The target was Cas2 from Dialister micraerophilus, a CRISPR-associated endonuclease. Its site combined a helix rich in lysine and arginine with neighbouring strands and loops, offering both positive charges and hydrophobic surface.

Target sequence: MRVIVMFDLPTTTAEERKEYMCFRKYLIRKGYDMLQYSVYSRIVKHRDEADSCLFGLQLNIPSSGNVRVLTVTEKQYAQMKIILGKPTVTEEKVCAKELIIL

Starting minibinder, 91 residues: DEEVSAFVDKFLGDDFEEIEKEYNRLMEAEDAEGAIDILNRINDRLEILYDYAEKGLLSEEQKAMLDKAFESFREYEKRYGDLRARQAAAQ

Modelled complex:
Amino acid sequence: MRVIVMFDLPTTTAEERKEYMCFRKYLIRKGYDMLQYSVYSRIVKHRDEADSCLFGLQLNIPSSGNVRVLTVTEKQYAQMKIILGKPTVTEEKVCAKELIIL
Amino acid sequence: DEEVSAFVDKFLGDDFEEIEKEYNRLMEAEDAEGAIDILNRINDRLEILYDYAEKGLLSEEQKAMLDKAFESFREYEKRYGDLRARQAAAQ
């Protein structure tokens, strides 16, 4: 089973940035892997462990923002489709530089 | 306090530049495992520095440098996420 954590946290103030860094560190310490920006997953063996993860997350949430948690089977996780994976803004700048040469 | 200020200046200056060079090298090599380790090290240090800011231990110039380092970290996270998505799609 996998516990997937998806969040959108404000980072406008120094306190919000500290809370962002603390929450991310909590996820890493608990064995979550970063799948993509603001999306983390952790492998768990059983429903009881998934419920324990949710309880721990509820005790460690930031003061503001949105945090969503979804538990899926390994079969469902393996069926996750990666529809789009393309170059970042940095790679686009390289392409623009090549066009300038032309 | 002078020791704290010197630590902050070194970390946000030359030490941060070296960590950024290492991150960029690992990302160019598509070493996702190495790159996430660097992100986690930056996370730990920024957390400490924001705690110093909360305690009033940073100058306004140091706070501005810290905020710039945080925005760089956010950009590195986005680039890392894009790498992970590309590697997953290639499978």

The binder met this site with its second and third helices. Every structure and binding change here was computed, and none was measured in a laboratory. Each trial began from the best design so far, which I'll call the parent.

## Trial 1: Ile19

Ile19→Leu, in the binder's first helix, left the prediction about level. Neither side chain kept steady contact with the target, and the parent stayed.

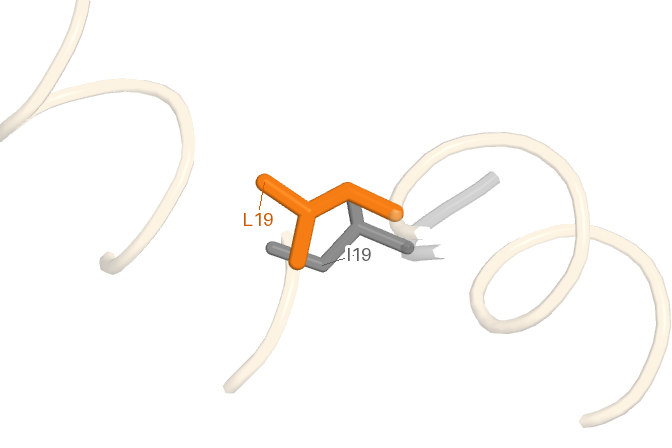
Ile19→Leu, with the old side chain gray and the new one orange; target residues, blue in other close-ups, were too distant to draw. Dashes in these pictures mark polar contacts in a single prediction; the description keeps to bonds found in a majority of the models.

## Trial 2: Glu47

Glu47→Ser, in the second helix, made little predicted difference. Glutamate had rested against target Cys22 and formed a salt bridge with Lys25, whereas serine only grazed Met21. That bridge seemed dispensable, perhaps because binder Asp44 also paired with Lys25.

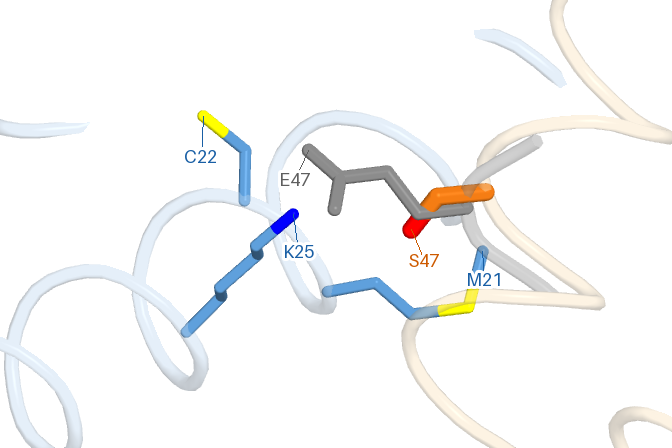
Glu47→Ser beside target Met21, Cys22 and Lys25.

## Trial 3: Asn40

With Asn40→Trp, also in the second helix, the modelled interface deteriorated sharply. Asparagine had hydrogen-bonded to target Arg24 and touched Ile28. Tryptophan spread across Lys25, Ile28 and Arg29 but gave up the hydrogen bond, suggesting that bulk was a poor substitute for a polar partner.

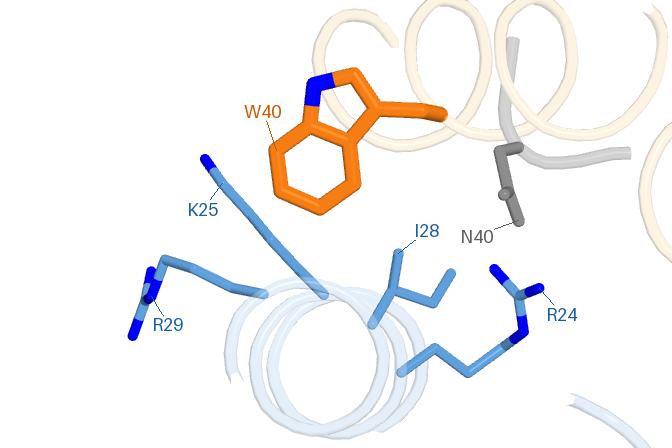
Asn40→Trp with target Arg24, Lys25, Ile28 and Arg29.

## Trial 4: Arg79

Arg79→Lys came out roughly even with the parent in the prediction. This third-helix swap preserved the positive charge, and neither residue engaged the target consistently.

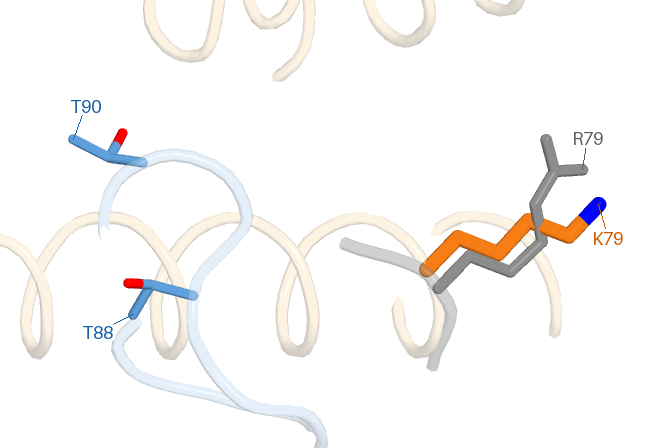
Arg79→Lys with target Thr88 and Thr90.

## Trial 5: Asp44, Phe70, Phe73 and Ala85

Together, Asp44→Ser, Phe70→Ile, Phe73→Leu and Ala85→Trp were expected to make a much weaker binder. In the parent, Asp44 had paired with target Lys25, Phe70 had covered Thr11, Arg17, Tyr20 and Met21, and Phe73 had lain against Met21 and Arg24. Removing those aromatic rings may have hollowed out the interface, but the variant could not be placed reliably, and no single swap could be blamed.

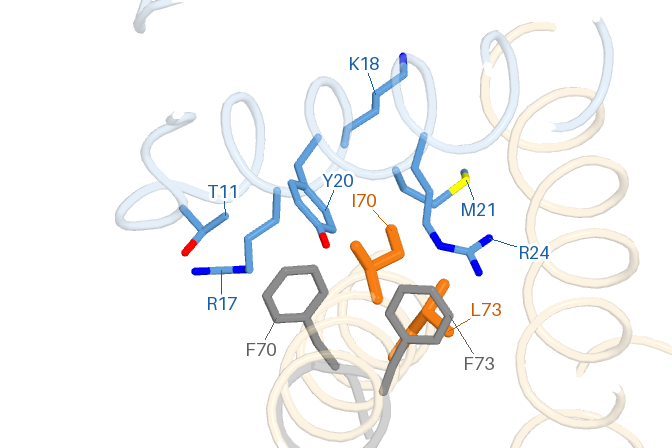
Phe70→Ile and Phe73→Leu with target Thr11, Arg17, Lys18, Tyr20, Met21 and Arg24.

## Trial 6: Asp44, Asp51, Phe70 and Tyr80

Asp44→Glu, Asp51→Glu, Phe70→Ile and Tyr80→Trp fell far behind in the prediction. The aspartates had bridged to target Lys25 and Lys18, and Tyr80 had leaned on Met34. Although the charges were preserved, no dependable binding arrangement emerged. Like the previous variant, this one altered both Phe70 and Asp44, so their effects remained entangled.

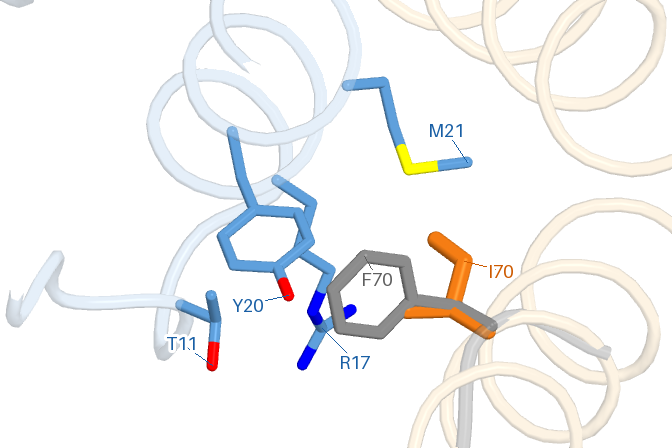
Phe70→Ile, with the variant laid onto the parent's pose, near target Thr11, Arg17, Tyr20 and Met21.

## Trial 7: Asn40

Asn40→Asp left the modelled interface about as good as before. Aspartate replaced the hydrogen bond to target Arg24 with a salt bridge and let go of Ile28. Set beside the tryptophan result, this suggested that the position suited a small polar partner for Arg24. The parent kept its asparagine.

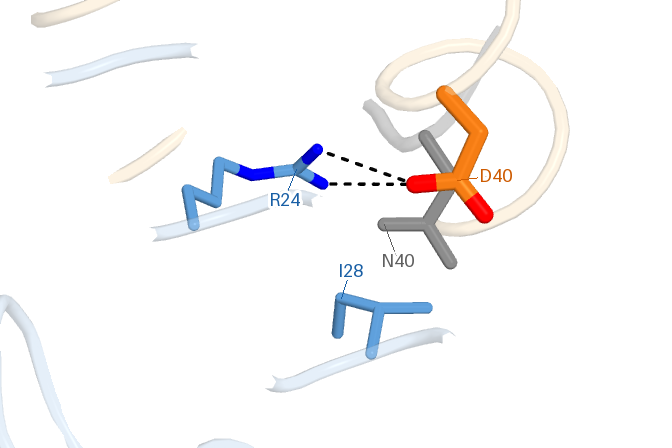
Asn40→Asp with target Arg24 and Ile28.

## Trial 8: Arg84

Predicted binding hardly moved with Arg84→Gln. Both side chains reached from the third helix to hydrogen-bond with the backbone of target Met34, an interaction that apparently needed no charge.

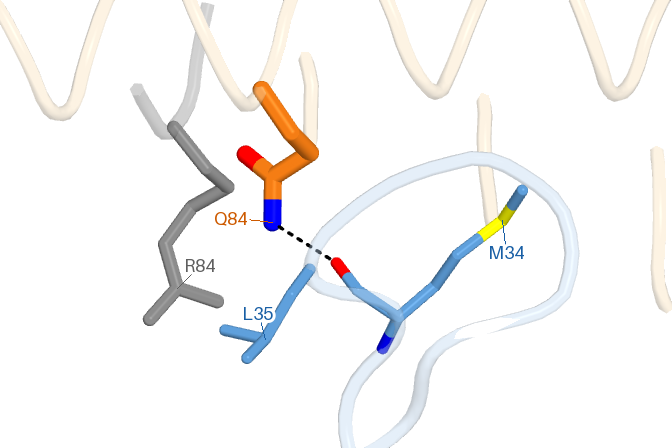
Arg84→Gln with target Met34 and Leu35.

## Trial 9: Asp1, Val4, Asp14 and Ala85

Asp1→Asn, Val4→Ile, Asp14→Glu and Ala85→Val came out far ahead in the prediction. The first three positions had no lasting target contact before or after. In the third helix, Ala85 had only brushed target Ile82, while the larger valine settled against Gln36.

Better packing was a plausible explanation, though valine was never tested alone and the distant swaps may have influenced the binder's fold. The gain came even as binder Asp82 approached the similarly charged target Glu91. All four swaps passed into the new parent.

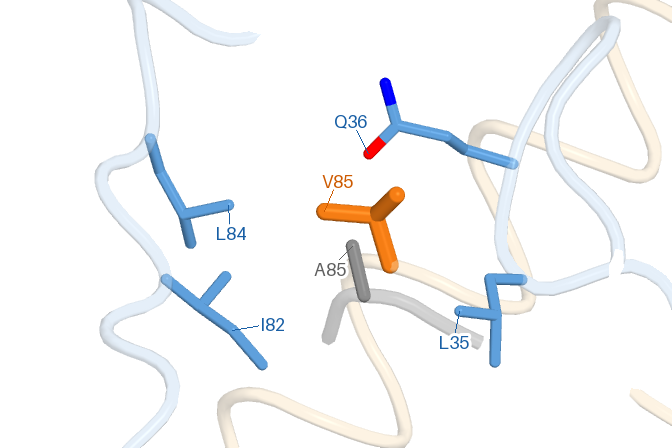
Ala85→Val with target Leu35, Gln36, Ile82 and Leu84.

## Trial 10: Glu77

Glu77→Tyr was expected to bind far more weakly than this parent. From the third helix, glutamate had formed a salt bridge with target Arg24 and a hydrogen bond with Tyr20. Tyrosine lay against Arg24 and Met34 but made neither bond, and binder Asn40 lost its hydrogen bond to Arg24 too. The carboxylate probably held this polar network together.

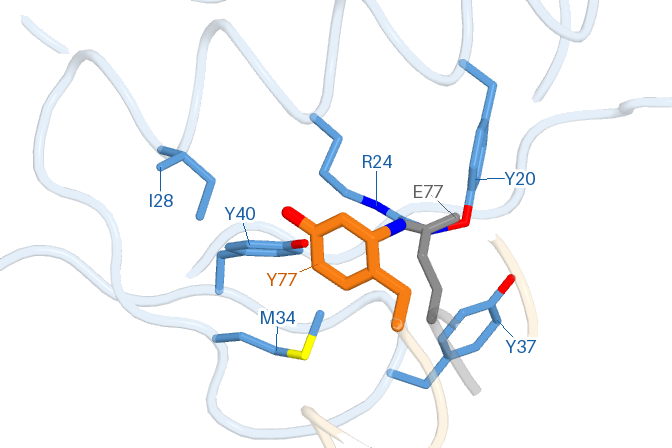
Glu77→Tyr with target Tyr20, Arg24, Ile28, Met34, Tyr37 and Tyr40.

## Trial 11: Leu46

Leu46→Met brought no appreciable change in the prediction and was not kept. Either hydrophobic side chain reached target Met21 from the second helix.

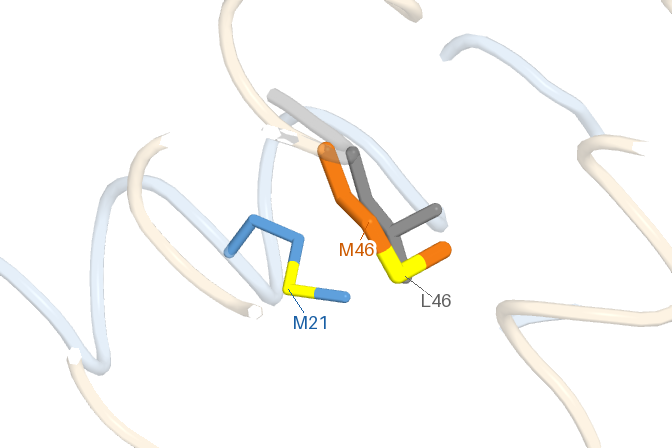
Leu46→Met beside target Met21.

## Trial 12: Glu28, Asn40, Glu54 and Ala89

The modelled interface deteriorated badly with Glu28→Lys, Asn40→Tyr, Glu54→Arg and Ala89→Pro. Binder Asn40 had bonded to target Arg24, Glu54 had paired with Lys18, and Ala89 had nestled against Ile82 and Leu84. Added bulk, charge reversal or a helix-breaking proline could each have hurt, but the variant's placement was too uncertain to tell.

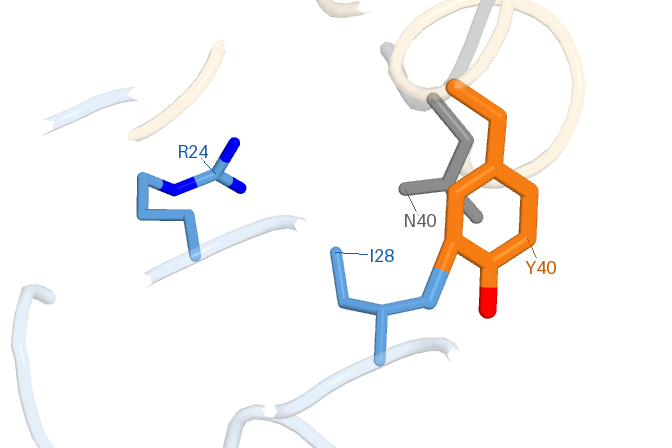
Asn40→Tyr with target Arg24 and Ile28.

## Trial 13: Arg74

With Arg74→Leu, the modelled interface improved. Arginine, in the third helix, had hydrogen-bonded to target Thr11, whereas leucine packed against both Thr11 and Tyr20. A compact hydrophobic group probably suited that aromatic neighbour, and shedding positive charge near a basic helix may have helped. Among other shifts, binder Tyr50 gained a hydrogen bond to target Arg17, while binder Arg84 lost a salt bridge to Asp33. This variant became the parent.

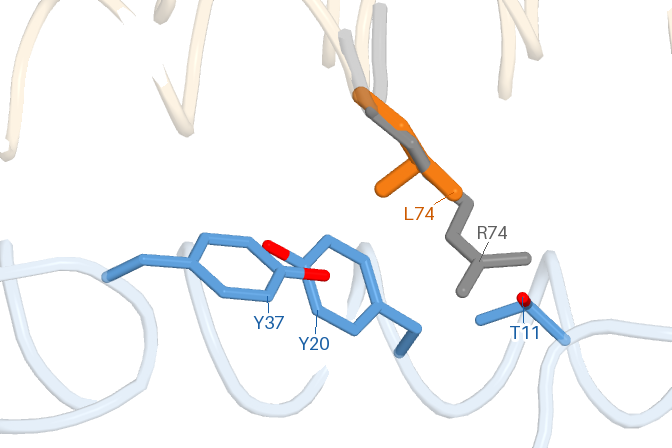
Arg74→Leu with target Thr11, Tyr20 and Tyr37.

## Trial 14: Asn43, Tyr50, Lys78 and Gly81

Asn43→Lys, Tyr50→Gln, Lys78→Trp and Gly81→Tyr finished far behind in the prediction. Asn43 had hydrogen-bonded to target Arg24 and the Met21 backbone, while Tyr50 had lain along Ala14, Arg17, Lys18 and Met21. The binder now sat differently, with its Lys43 pairing with target Asp33 and its Gln50 touching Arg29. Both new aromatic residues found packing around target Met34 and Tyr37, which apparently could not make up for the original fit.

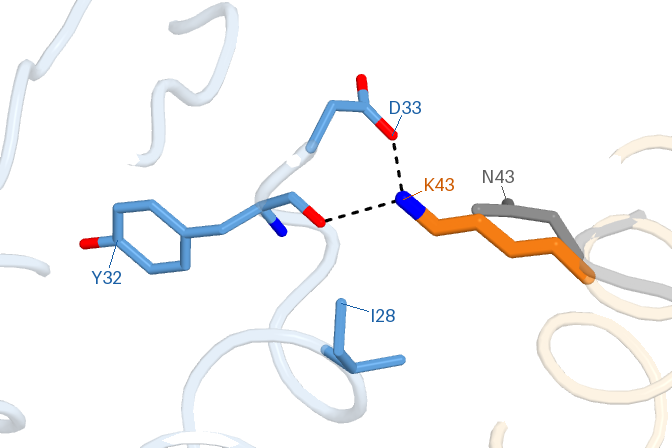
Asn43→Lys, with the old binder laid onto the new pose, near target Ile28, Tyr32 and Asp33.

## Trial 15: Arg86

Arg86→Lys was expected to bind about as well as the parent. Neither side chain held on to the target from this third-helix position, and arginine stayed.

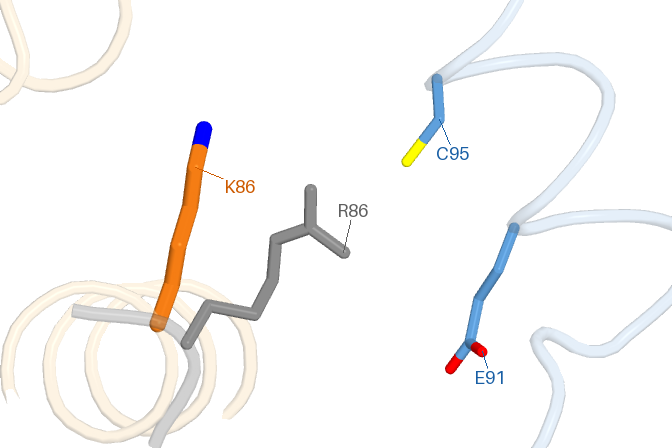
Arg86→Lys with target Glu91 and Cys95.

## Trial 16: Leu39, Tyr50, Glu54 and Leu74

A much weaker binder was predicted from Leu39→Glu, Tyr50→Arg, Glu54→Gln and Leu74→Trp. The swaps put positive charge where tyrosine had met target Arg17 and Lys18, removed an acidic partner of Lys18, and enlarged the residue facing Thr11 and Tyr20. Repulsion and crowding were both plausible, but there was no trustworthy complex in which to check.

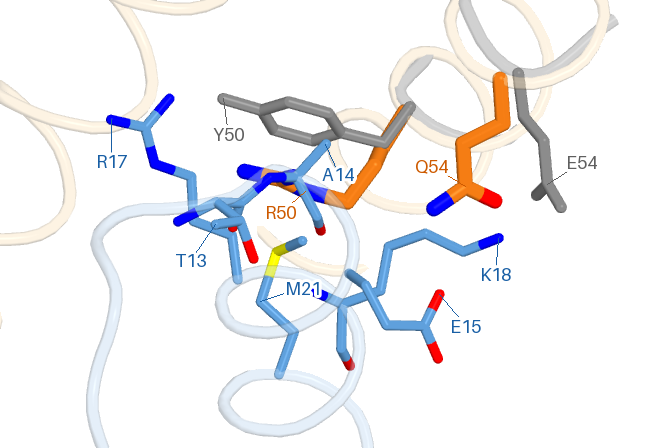
Tyr50→Arg and Glu54→Gln, with the variant laid onto the parent's pose, near target Ala14, Glu15, Arg17, Lys18 and Met21.

## Trial 17: Leu46, Lys78, Tyr80 and Ala89

Leu46→Val, Lys78→Asn, Tyr80→Arg and Ala89→Val made the modelled interface much worse. Val46 still reached target Met21, but binder residues 78 and 80 now only skimmed Tyr37 and Met34, and residue 89 lost its contact with Ile82 and Leu84. Thinner packing along the third helix was a likely cause, though no swap was isolated.

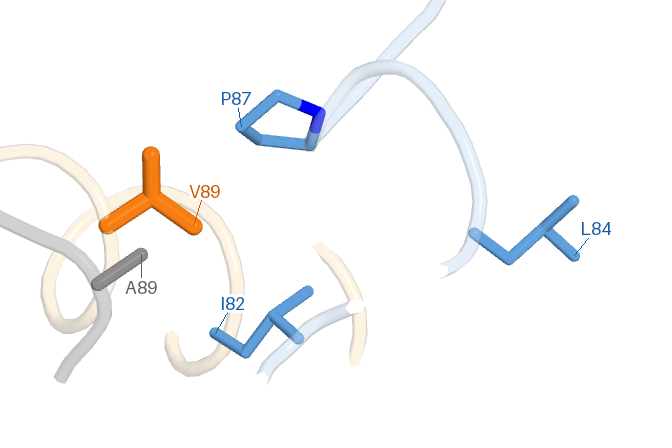
Ala89→Val with target Ile82, Leu84 and Pro87.

## What the predictions favored

The best design came from trial 13 and was expected to be a far stronger binder than the starting one. It carried Asp1→Asn, Val4→Ile, Asp14→Glu, Arg74→Leu and Ala85→Val.

Final sequence: NEEISAFVDKFLGEDFEEIEKEYNRLMEAEDAEGAIDILNRINDRLEILYDYAEKGLLSEEQKAMLDKAFESFLEYEKRYGDLRVRQAAAQ

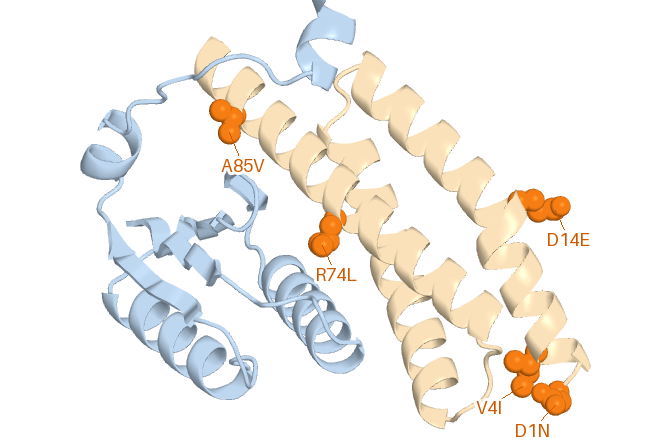
The final complex, with the target pale blue, the binder pale orange and side chains that differ from the start as orange spheres.

So what did this target want? The predictions favored acidic and polar partners for its basic helix, set around close hydrophobic packing. Single swaps gave the clearest guidance: glutamate at binder position 77 for target Arg24 and Tyr20, a small polar residue at 40 for Arg24, and leucine over arginine at 74. Position 46 tolerated methionine, 47 serine and 84 glutamine.

Other preferences rested on contacts and combined swaps, so they were less certain. Binder Tyr50, Phe70 and Phe73 laid aromatic rings along the target helix, Asn43 supplied hydrogen bonds, and Asp44, Glu54, Asp67 and Glu71 matched its positive charges. Binder Lys78, Tyr80, Val85 and Ala89 extended the packing over the strands and loops. The predictions argued against a bulky ring at 40 or 77 and, more tentatively, against stripping out the aromatic contacts or pointing new positive charge at the target's basic helix.